# Mutations in a minibinder against DCAMKL1

The target is the human serine/threonine-protein kinase DCAMKL1.

Target sequence: GSSGSSGKKAKKVRFYRNGDRYFKGIVYAISPDRFRSFEALLADLTRTLSDNVNLPQGVRTIYTIDGLKKISSLDQLVEGESYVCGSIEPFKKLEYTKNVNPNWSVNVKTSGPSSG

Starting binder sequence: NQEQIEKALYILYRAYDRLEWLEEVEEKAKQQGASSETIRQIEQWIQMLQRQIKKYKKLLKKYLAAQ

In silico complex, binder last:
């Protein structure tokens, strides 16, 4: 490896699932070396974000966090921004960056004091 | 064990929430004349959610009985 190589640094962006108020988002490092095309990114997001409840038709659309714009190329992604991944359904406006933890999941008080 | 119970509850809660939303989406799509393929895809998702709900209700009952 060469020292001091100039970096086209990967853009770090966060992806949410459309309509999923409980998902904390996942950070992706986006660069041409990691994803050779927008379609490659969509395929990887499908593998990462789909589960037994979400996105059975795969990720087909990436929205800006406010839902006003669709992303159609890797160049449109902006460092530090958040995006919403959807499929066949319309965009659902949510406060994606504010996680909602169901109270039933914490009624056991599983968090101990911080170590110390 | 209790971790399995909490996971099942979390999946059930999310599945019911998504099902309610998708039923609204389907109703509006039909009213707006969406294509048959779009309606079929929405219905397939709804059916998947119903299967997940049935599965995790059964698992939850089993886990609670073993507690």

All structures and changes in binding described here are predicted rather than measured.

## The first helix, facing the target's Pro90 and Asp20 loops

The first variant changes the binder's Trp21 to Phe. The tryptophan rests against the target's Asn18, Gly19, Glu89 and Lys92. The mutation is predicted to weaken binding greatly. No reliable placement of the binder emerges, which suggests that this sequence needs the larger ring to bridge the two loops.

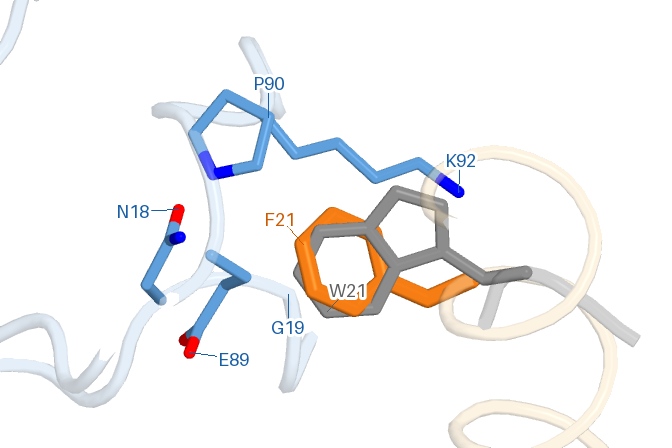
Trp21 to Phe, with the old side chain gray, the new one orange, and the target's Asn18, Gly19, Glu89, Pro90 and Lys92 blue. These views use one predicted model apiece and draw its polar contacts as dashes; the description keeps to bonds found in a majority of the models.

Glu6 to Lys comes together with Ala29 to Tyr. Glu6 grazes the target's Trp104 and Val108, while Ala29 has no consistent contact. This variant scores above the parent sequence and replaces it. Lys6 only brushes Trp104, whereas Tyr29 lies against the target's Pro90 and hydrogen bonds to its backbone at Ile88. Tyrosine looks the likelier contributor, though neither mutation is tested alone.

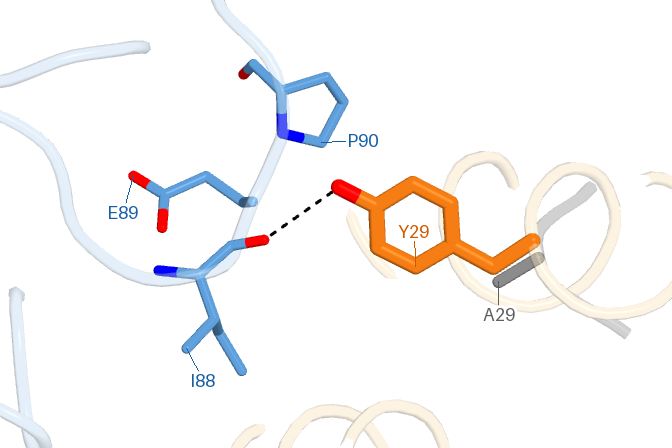
Ala29 to Tyr, with the target's Ile88, Glu89 and Pro90.

Arg14 to Trp replaces a side chain that forms a salt bridge with the target's Asp51 but sits near its like-charged Arg17. Affinity is expected to fall. Trp14 touches the target's Asp20, Tyr22, Val53 and Asn54, hydrogen bonding to Asp20. These contacts apparently do not repay the loss of the salt bridge and of a hydrogen bond between binder Gln52 and target Asn52.

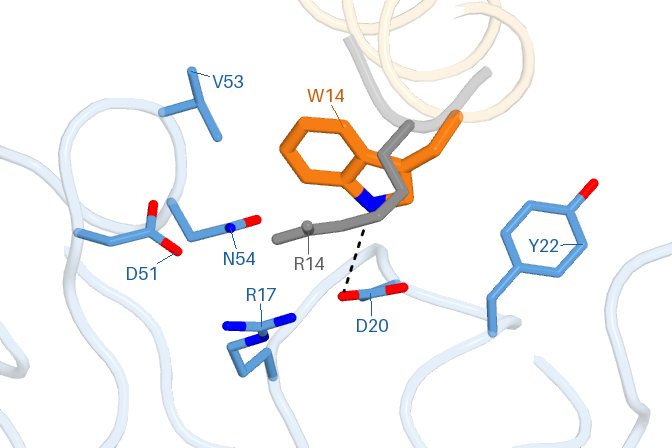
Arg14 to Trp, among the target's Arg17, Asp20, Tyr22, Asp51, Val53 and Asn54.

Trp21 to Gln puts an amide in place of the ring that meets the target's Asn18, Gly19, Glu89 and Lys92. The variant scores far below the parent sequence. Its position on the target is uncertain, probably because a flexible, polar side chain cannot supply the same broad surface.

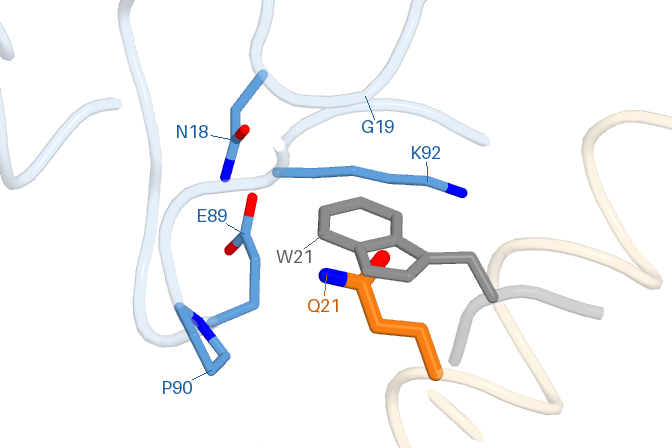
Trp21 to Gln, with the target's Asn18, Gly19, Glu89, Pro90 and Lys92.

Trp21 to Phe returns, now alongside Lys6 and Tyr29, with the tryptophan touching the same target residues as before. This time it is predicted to strengthen binding, and it is kept. Phe21 retains contact with the target's Gly19, Glu89 and Lys92, while binder Arg18 moves a hydrogen bond from the target's backbone at Asn18 to that at Val53. One mutation thus has opposite effects in two backgrounds, perhaps because Tyr29 steadies the binder enough to accommodate a smaller ring.

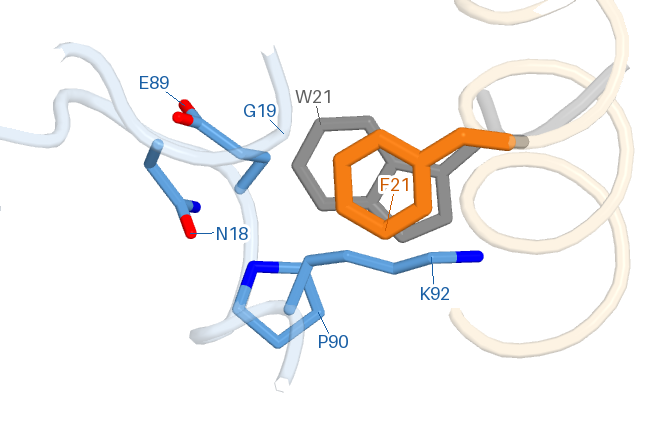
Trp21 to Phe, beside the target's Asn18, Gly19, Glu89, Pro90 and Lys92.

## Both helices, around the target's Val53 and Glu89

Gln52 to Phe alters a residue in the binder's second helix that leans on the target's Val53. A large loss of affinity is expected. Phe52 touches the target's Asn52 as well as Val53, but binder Tyr29 and Gln41 lose contact with target Glu89 and Gln57, respectively. The rigid ring may unsettle the wider fit.

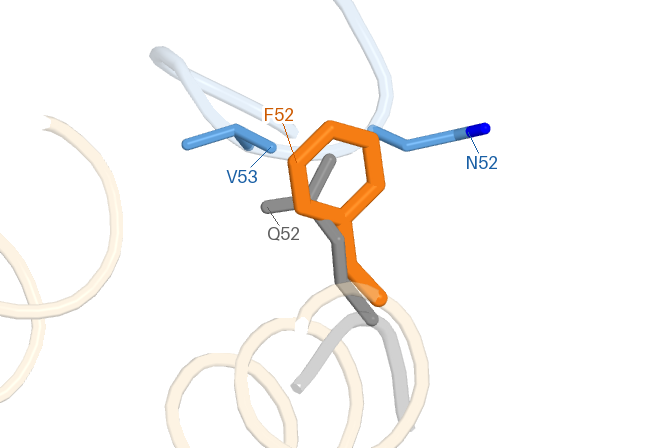
Gln52 to Phe, with the target's Asn52 and Val53.

The next variant combines Phe21 to Ala with Gln41 to His. Phe21 meets the target's Gly19, Glu89 and Lys92, and Gln41 meets its Gln57 and Ile88. The pair scores far below the parent sequence, and the complex cannot be modelled with confidence. Losing the ring is a plausible cause, given the result with Gln21, but the histidine may contribute.

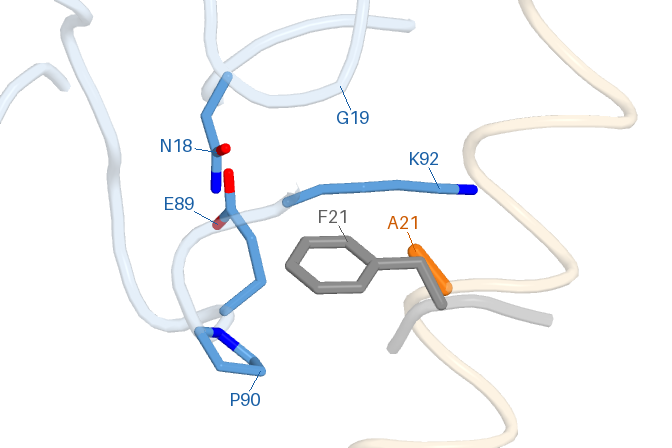
Phe21 to Ala, with the target's Asn18, Gly19, Glu89, Pro90 and Lys92.

Arg14 to Met is paired with Trp45 to Leu. Arg14 now forms a salt bridge with the target's Asp20 and touches its Tyr22. Trp45 hydrogen bonds to the target's backbone at Val53 and covers its Leu55, Pro56 and Glu89. Binding is predicted to weaken sharply. The binder shifts, with Met14 against target Asp20 and Leu45 against target Ile88 and Glu89. Neither side chain can reproduce the polar interaction it replaces, so either could be responsible.

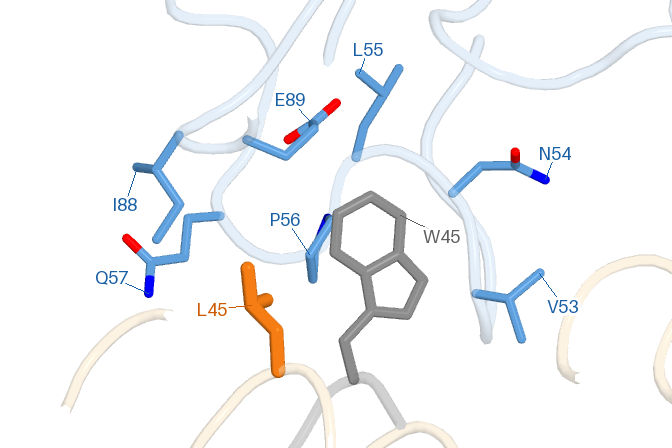
Trp45 to Leu, with the target's Val53 through Gln57, Ile88 and Glu89.

Glu24 to Asn accompanies Met48 to Pro. Glu24 just reaches the target's Lys92, while Met48 sits against its Asn52 and Pro56. Together they are expected to reduce affinity greatly, and no dependable binding arrangement is found. Proline lacks the backbone amide hydrogen that a helix relies on and probably distorts the second helix, although its effect is not isolated.

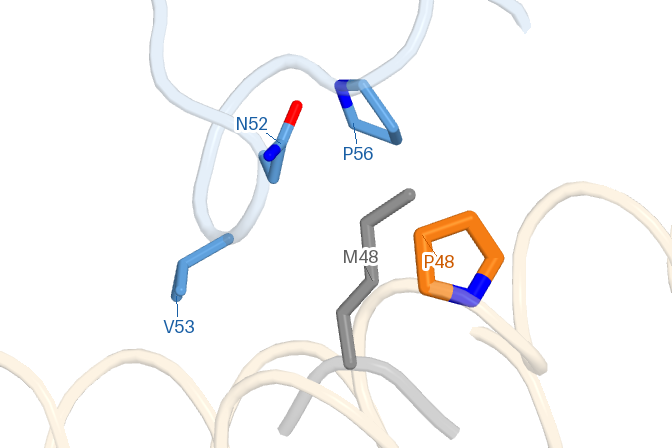
Met48 to Pro, with the target's Asn52, Val53 and Pro56.

## The first helix, near the target's Asn54 and Ile88

Arg18 to Gln changes a binder residue that has a salt bridge to the target's Asp20 and hydrogen bonds to its Asn54 and the backbone of its Val53. The mutation is expected to enhance affinity and joins the parent sequence. Gln18 makes only glancing contacts, but the binder resettles: its Tyr10 hydrogen bonds to target Arg17, its Tyr13 meets target Tyr22, and its Arg14 presses against target Asp20. The benefit seems to come from this repositioning.

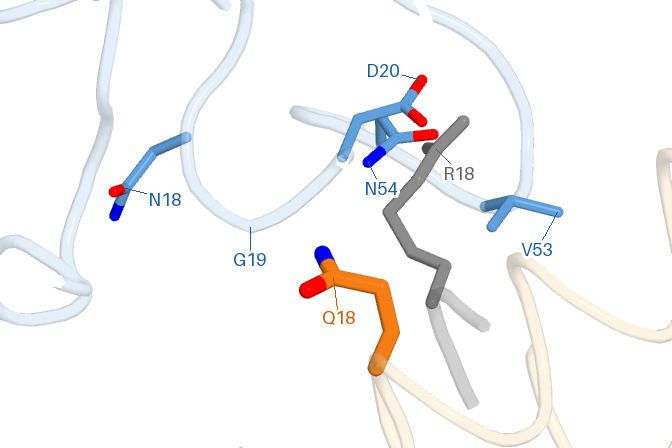
Arg18 to Gln, with the target's Asn18, Gly19, Asp20, Val53 and Asn54.

Gln18 to Lys is tried with Val25 to Ala. Gln18 skims the target's Asn18, Gly19, Val53 and Asn54, and Val25 rests on its Pro90. This variant scores far below the parent sequence. Ala25 still reaches Pro90, and Lys18 touches Val53 and hydrogen bonds to the target's backbone at Asn18. However, binder Tyr10 and Arg14 lose hydrogen bonds to target Arg17 and Asn54. Restoring a long, positive side chain may undo the repositioning, though alanine could share the blame.

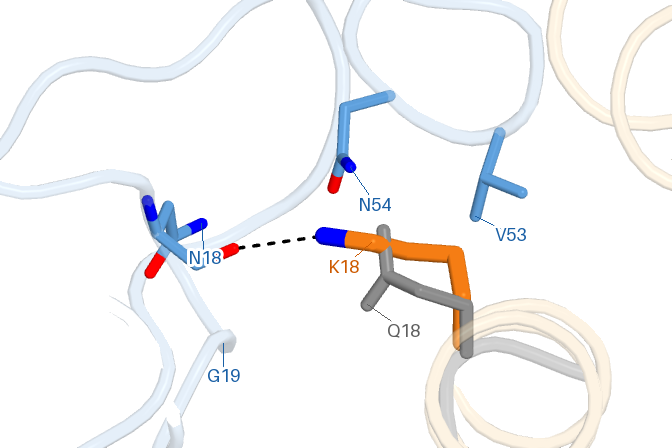
Gln18 to Lys, with the target's Asn18, Gly19, Val53 and Asn54.

Val25 to Asp and Tyr29 to Ala both alter residues lying on the target's Pro90, with Tyr29 also bonding to its Ile88 backbone. Predicted binding is about unchanged. Ala29 makes no lasting contact, while Asp25 stays on Pro90 and adds a salt bridge to the target's Lys92. The new charge pair may offset the missing tyrosine. The parent sequence is retained.

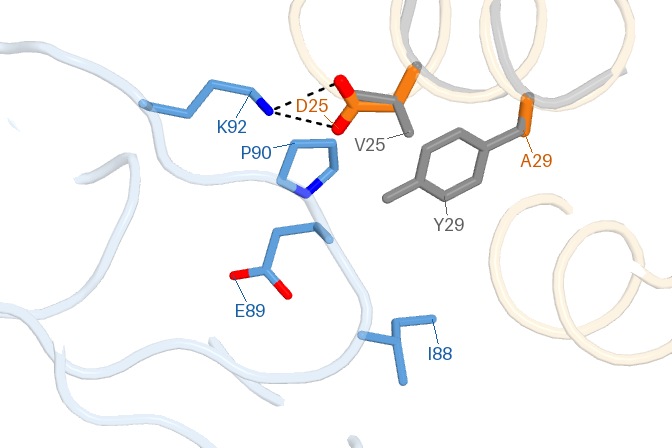
Val25 to Asp and Tyr29 to Ala, with the target's Ile88, Glu89, Pro90 and Lys92.

Gln18 to Ile and Tyr29 to Leu place aliphatic side chains at the light contact near the target's Asn54 and at the contact with its Ile88 and Pro90. The combination is predicted to weaken binding severely. The binder has no trustworthy placement, so contacts cannot show which mutation matters.

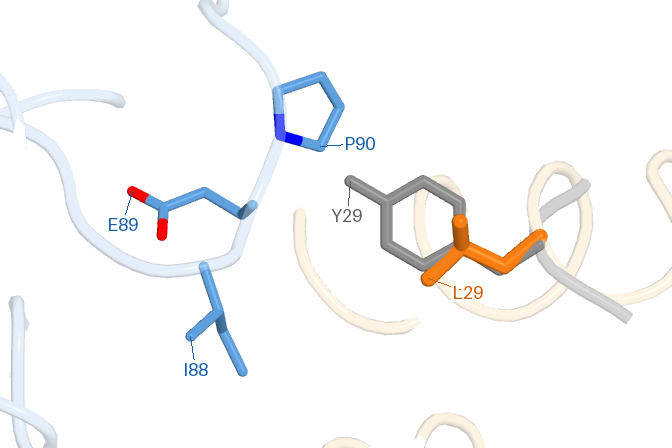
Tyr29 to Leu, with the variant laid onto the earlier design's pose beside the target's Ile88, Glu89 and Pro90.

Tyr29 to Trp enlarges the ring that lies on the target's Pro90 and bonds to its Ile88 backbone. It scores about level with the parent sequence and is not adopted. Trp29 keeps the proline contact without the hydrogen bond. Aromatic faces suit proline rings, so the broader surface may compensate.

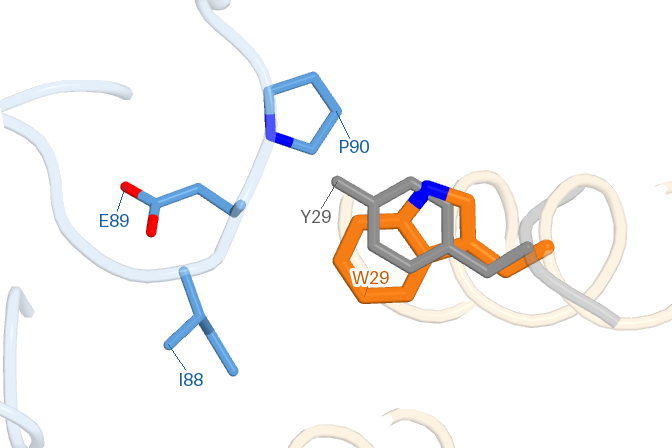
Tyr29 to Trp, with the target's Ile88, Glu89 and Pro90.

## The edges, near the target's Trp104 and Pro90

Leu9 to Met changes a residue early in the first helix that only brushes the target's Trp104. Expected affinity hardly moves, and leucine stays. Met9 has no persistent contact, suggesting that this position now contributes little.

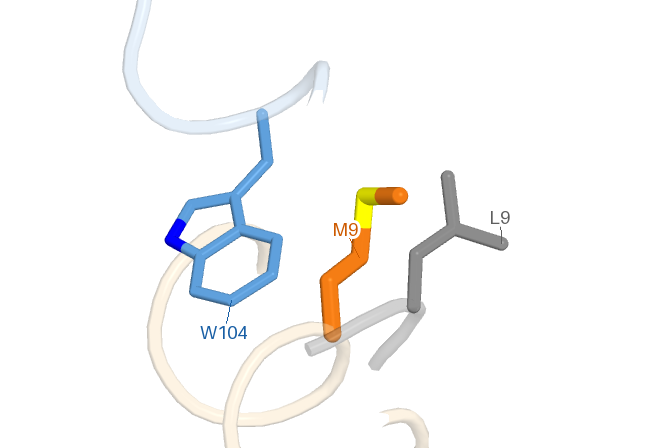
Leu9 to Met, with the target's Trp104.

Leu22 to His alters a binder residue in slight contact with the target's Glu89. The variant scores far below the parent sequence. His22 meets Glu89 more fully, but binder Tyr29 loses its hold on target Ile88 and Pro90, and binder Gln41 also leaves Ile88. A polar ring here may disturb how the two helices sit against this loop.

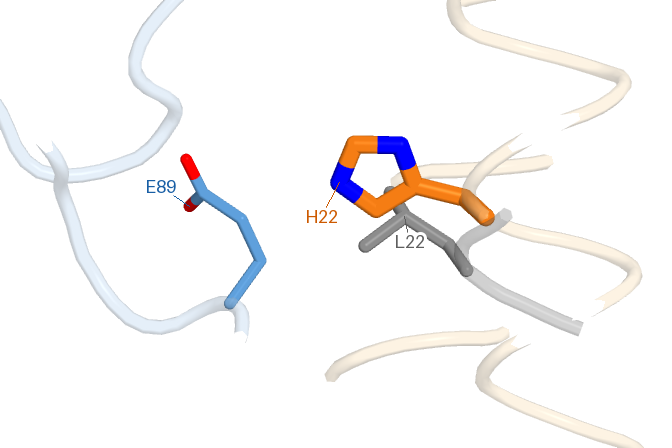
Leu22 to His, with the target's Glu89.

Val25 to Ser makes the side chain on the target's Pro90 smaller and polar. Little change in binding is predicted, and valine remains. Ser25 still touches Pro90, so this contact apparently does not require a hydrophobic residue.

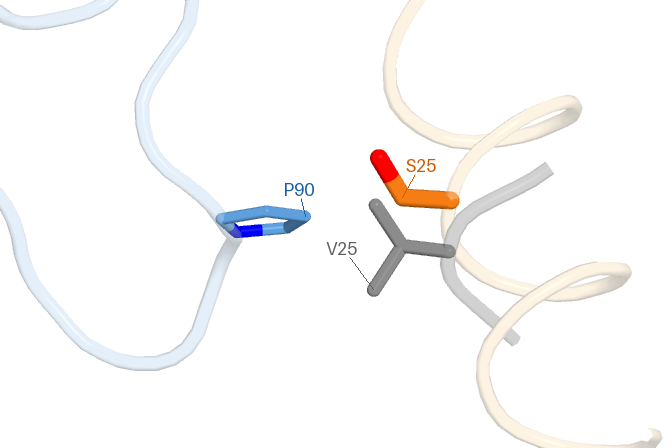
Val25 to Ser, with the target's Pro90.

Lys7 to Val removes a charge from a binder position with no regular target contact. The score is about that of the parent sequence, which is kept. Val7 likewise finds no partner, the likely reason for the lack of effect.

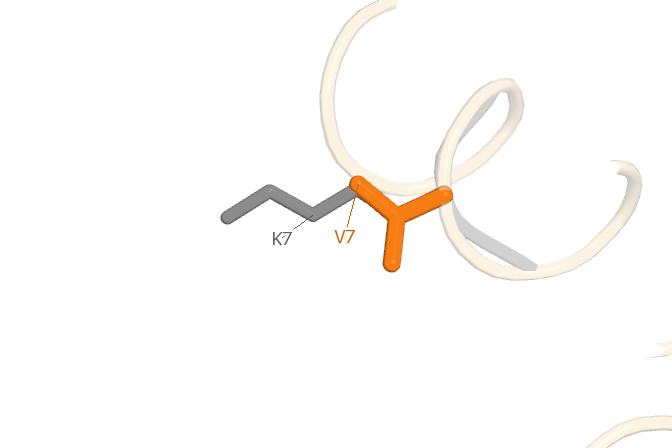
Lys7 to Val, with the old binder laid onto the new pose and no target residue close enough to draw.

## The whole interface

The best design carries Glu6 to Lys, Arg18 to Gln, Trp21 to Phe and Ala29 to Tyr. It scores far above the starting sequence, and its interface is predicted with confidence.

Final binder sequence: NQEQIKKALYILYRAYDQLEFLEEVEEKYKQQGASSETIRQIEQWIQMLQRQIKKYKKLLKKYLAAQ

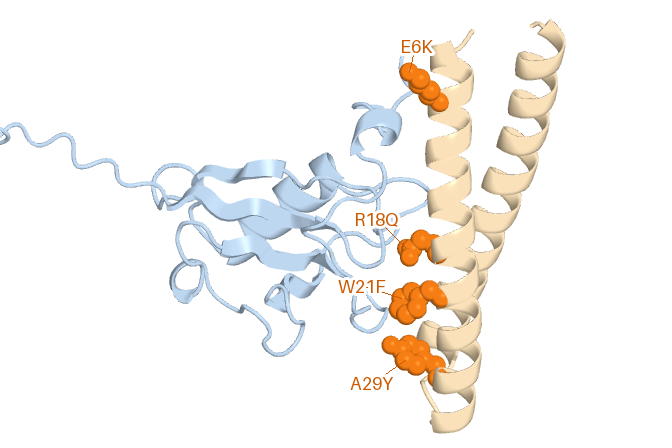
The final complex, with the target pale blue, the binder pale orange, and side chains that differ from the start as orange spheres.

The predictions favor an aromatic ring at binder position 21 against the target's Glu89, Pro90 and Lys92, with Phe preferred to Trp only after Lys6 and Tyr29 are introduced. Tyr or Trp at position 29 suits Pro90, although Ala is tolerated together with Asp25. At position 14, Arg is favored, pairing with the target's Asp20 and Asp51, while position 18 does better with neutral Gln than with Arg.

In the modelled complex, binder Tyr10 and Tyr13 cover target Tyr22 and Trp104, and binder Asp17 pairs with target Arg21, though none of these binder residues is varied. On the second helix, the predictions favor keeping the hydrogen-bonding ring of Trp45, hydrophobic Met48 and polar Gln52 along the target's loop from Asn52 to Gln57. The evidence for Trp45 and Met48 comes from paired mutations.

Binder positions 7, 9 and 25 tolerate the single mutations tried. The changes predicted to be best avoided are a nonaromatic residue at 21, Trp at 14, His at 22, Phe at 52 and, probably, Lys at 18 or proline within the second helix.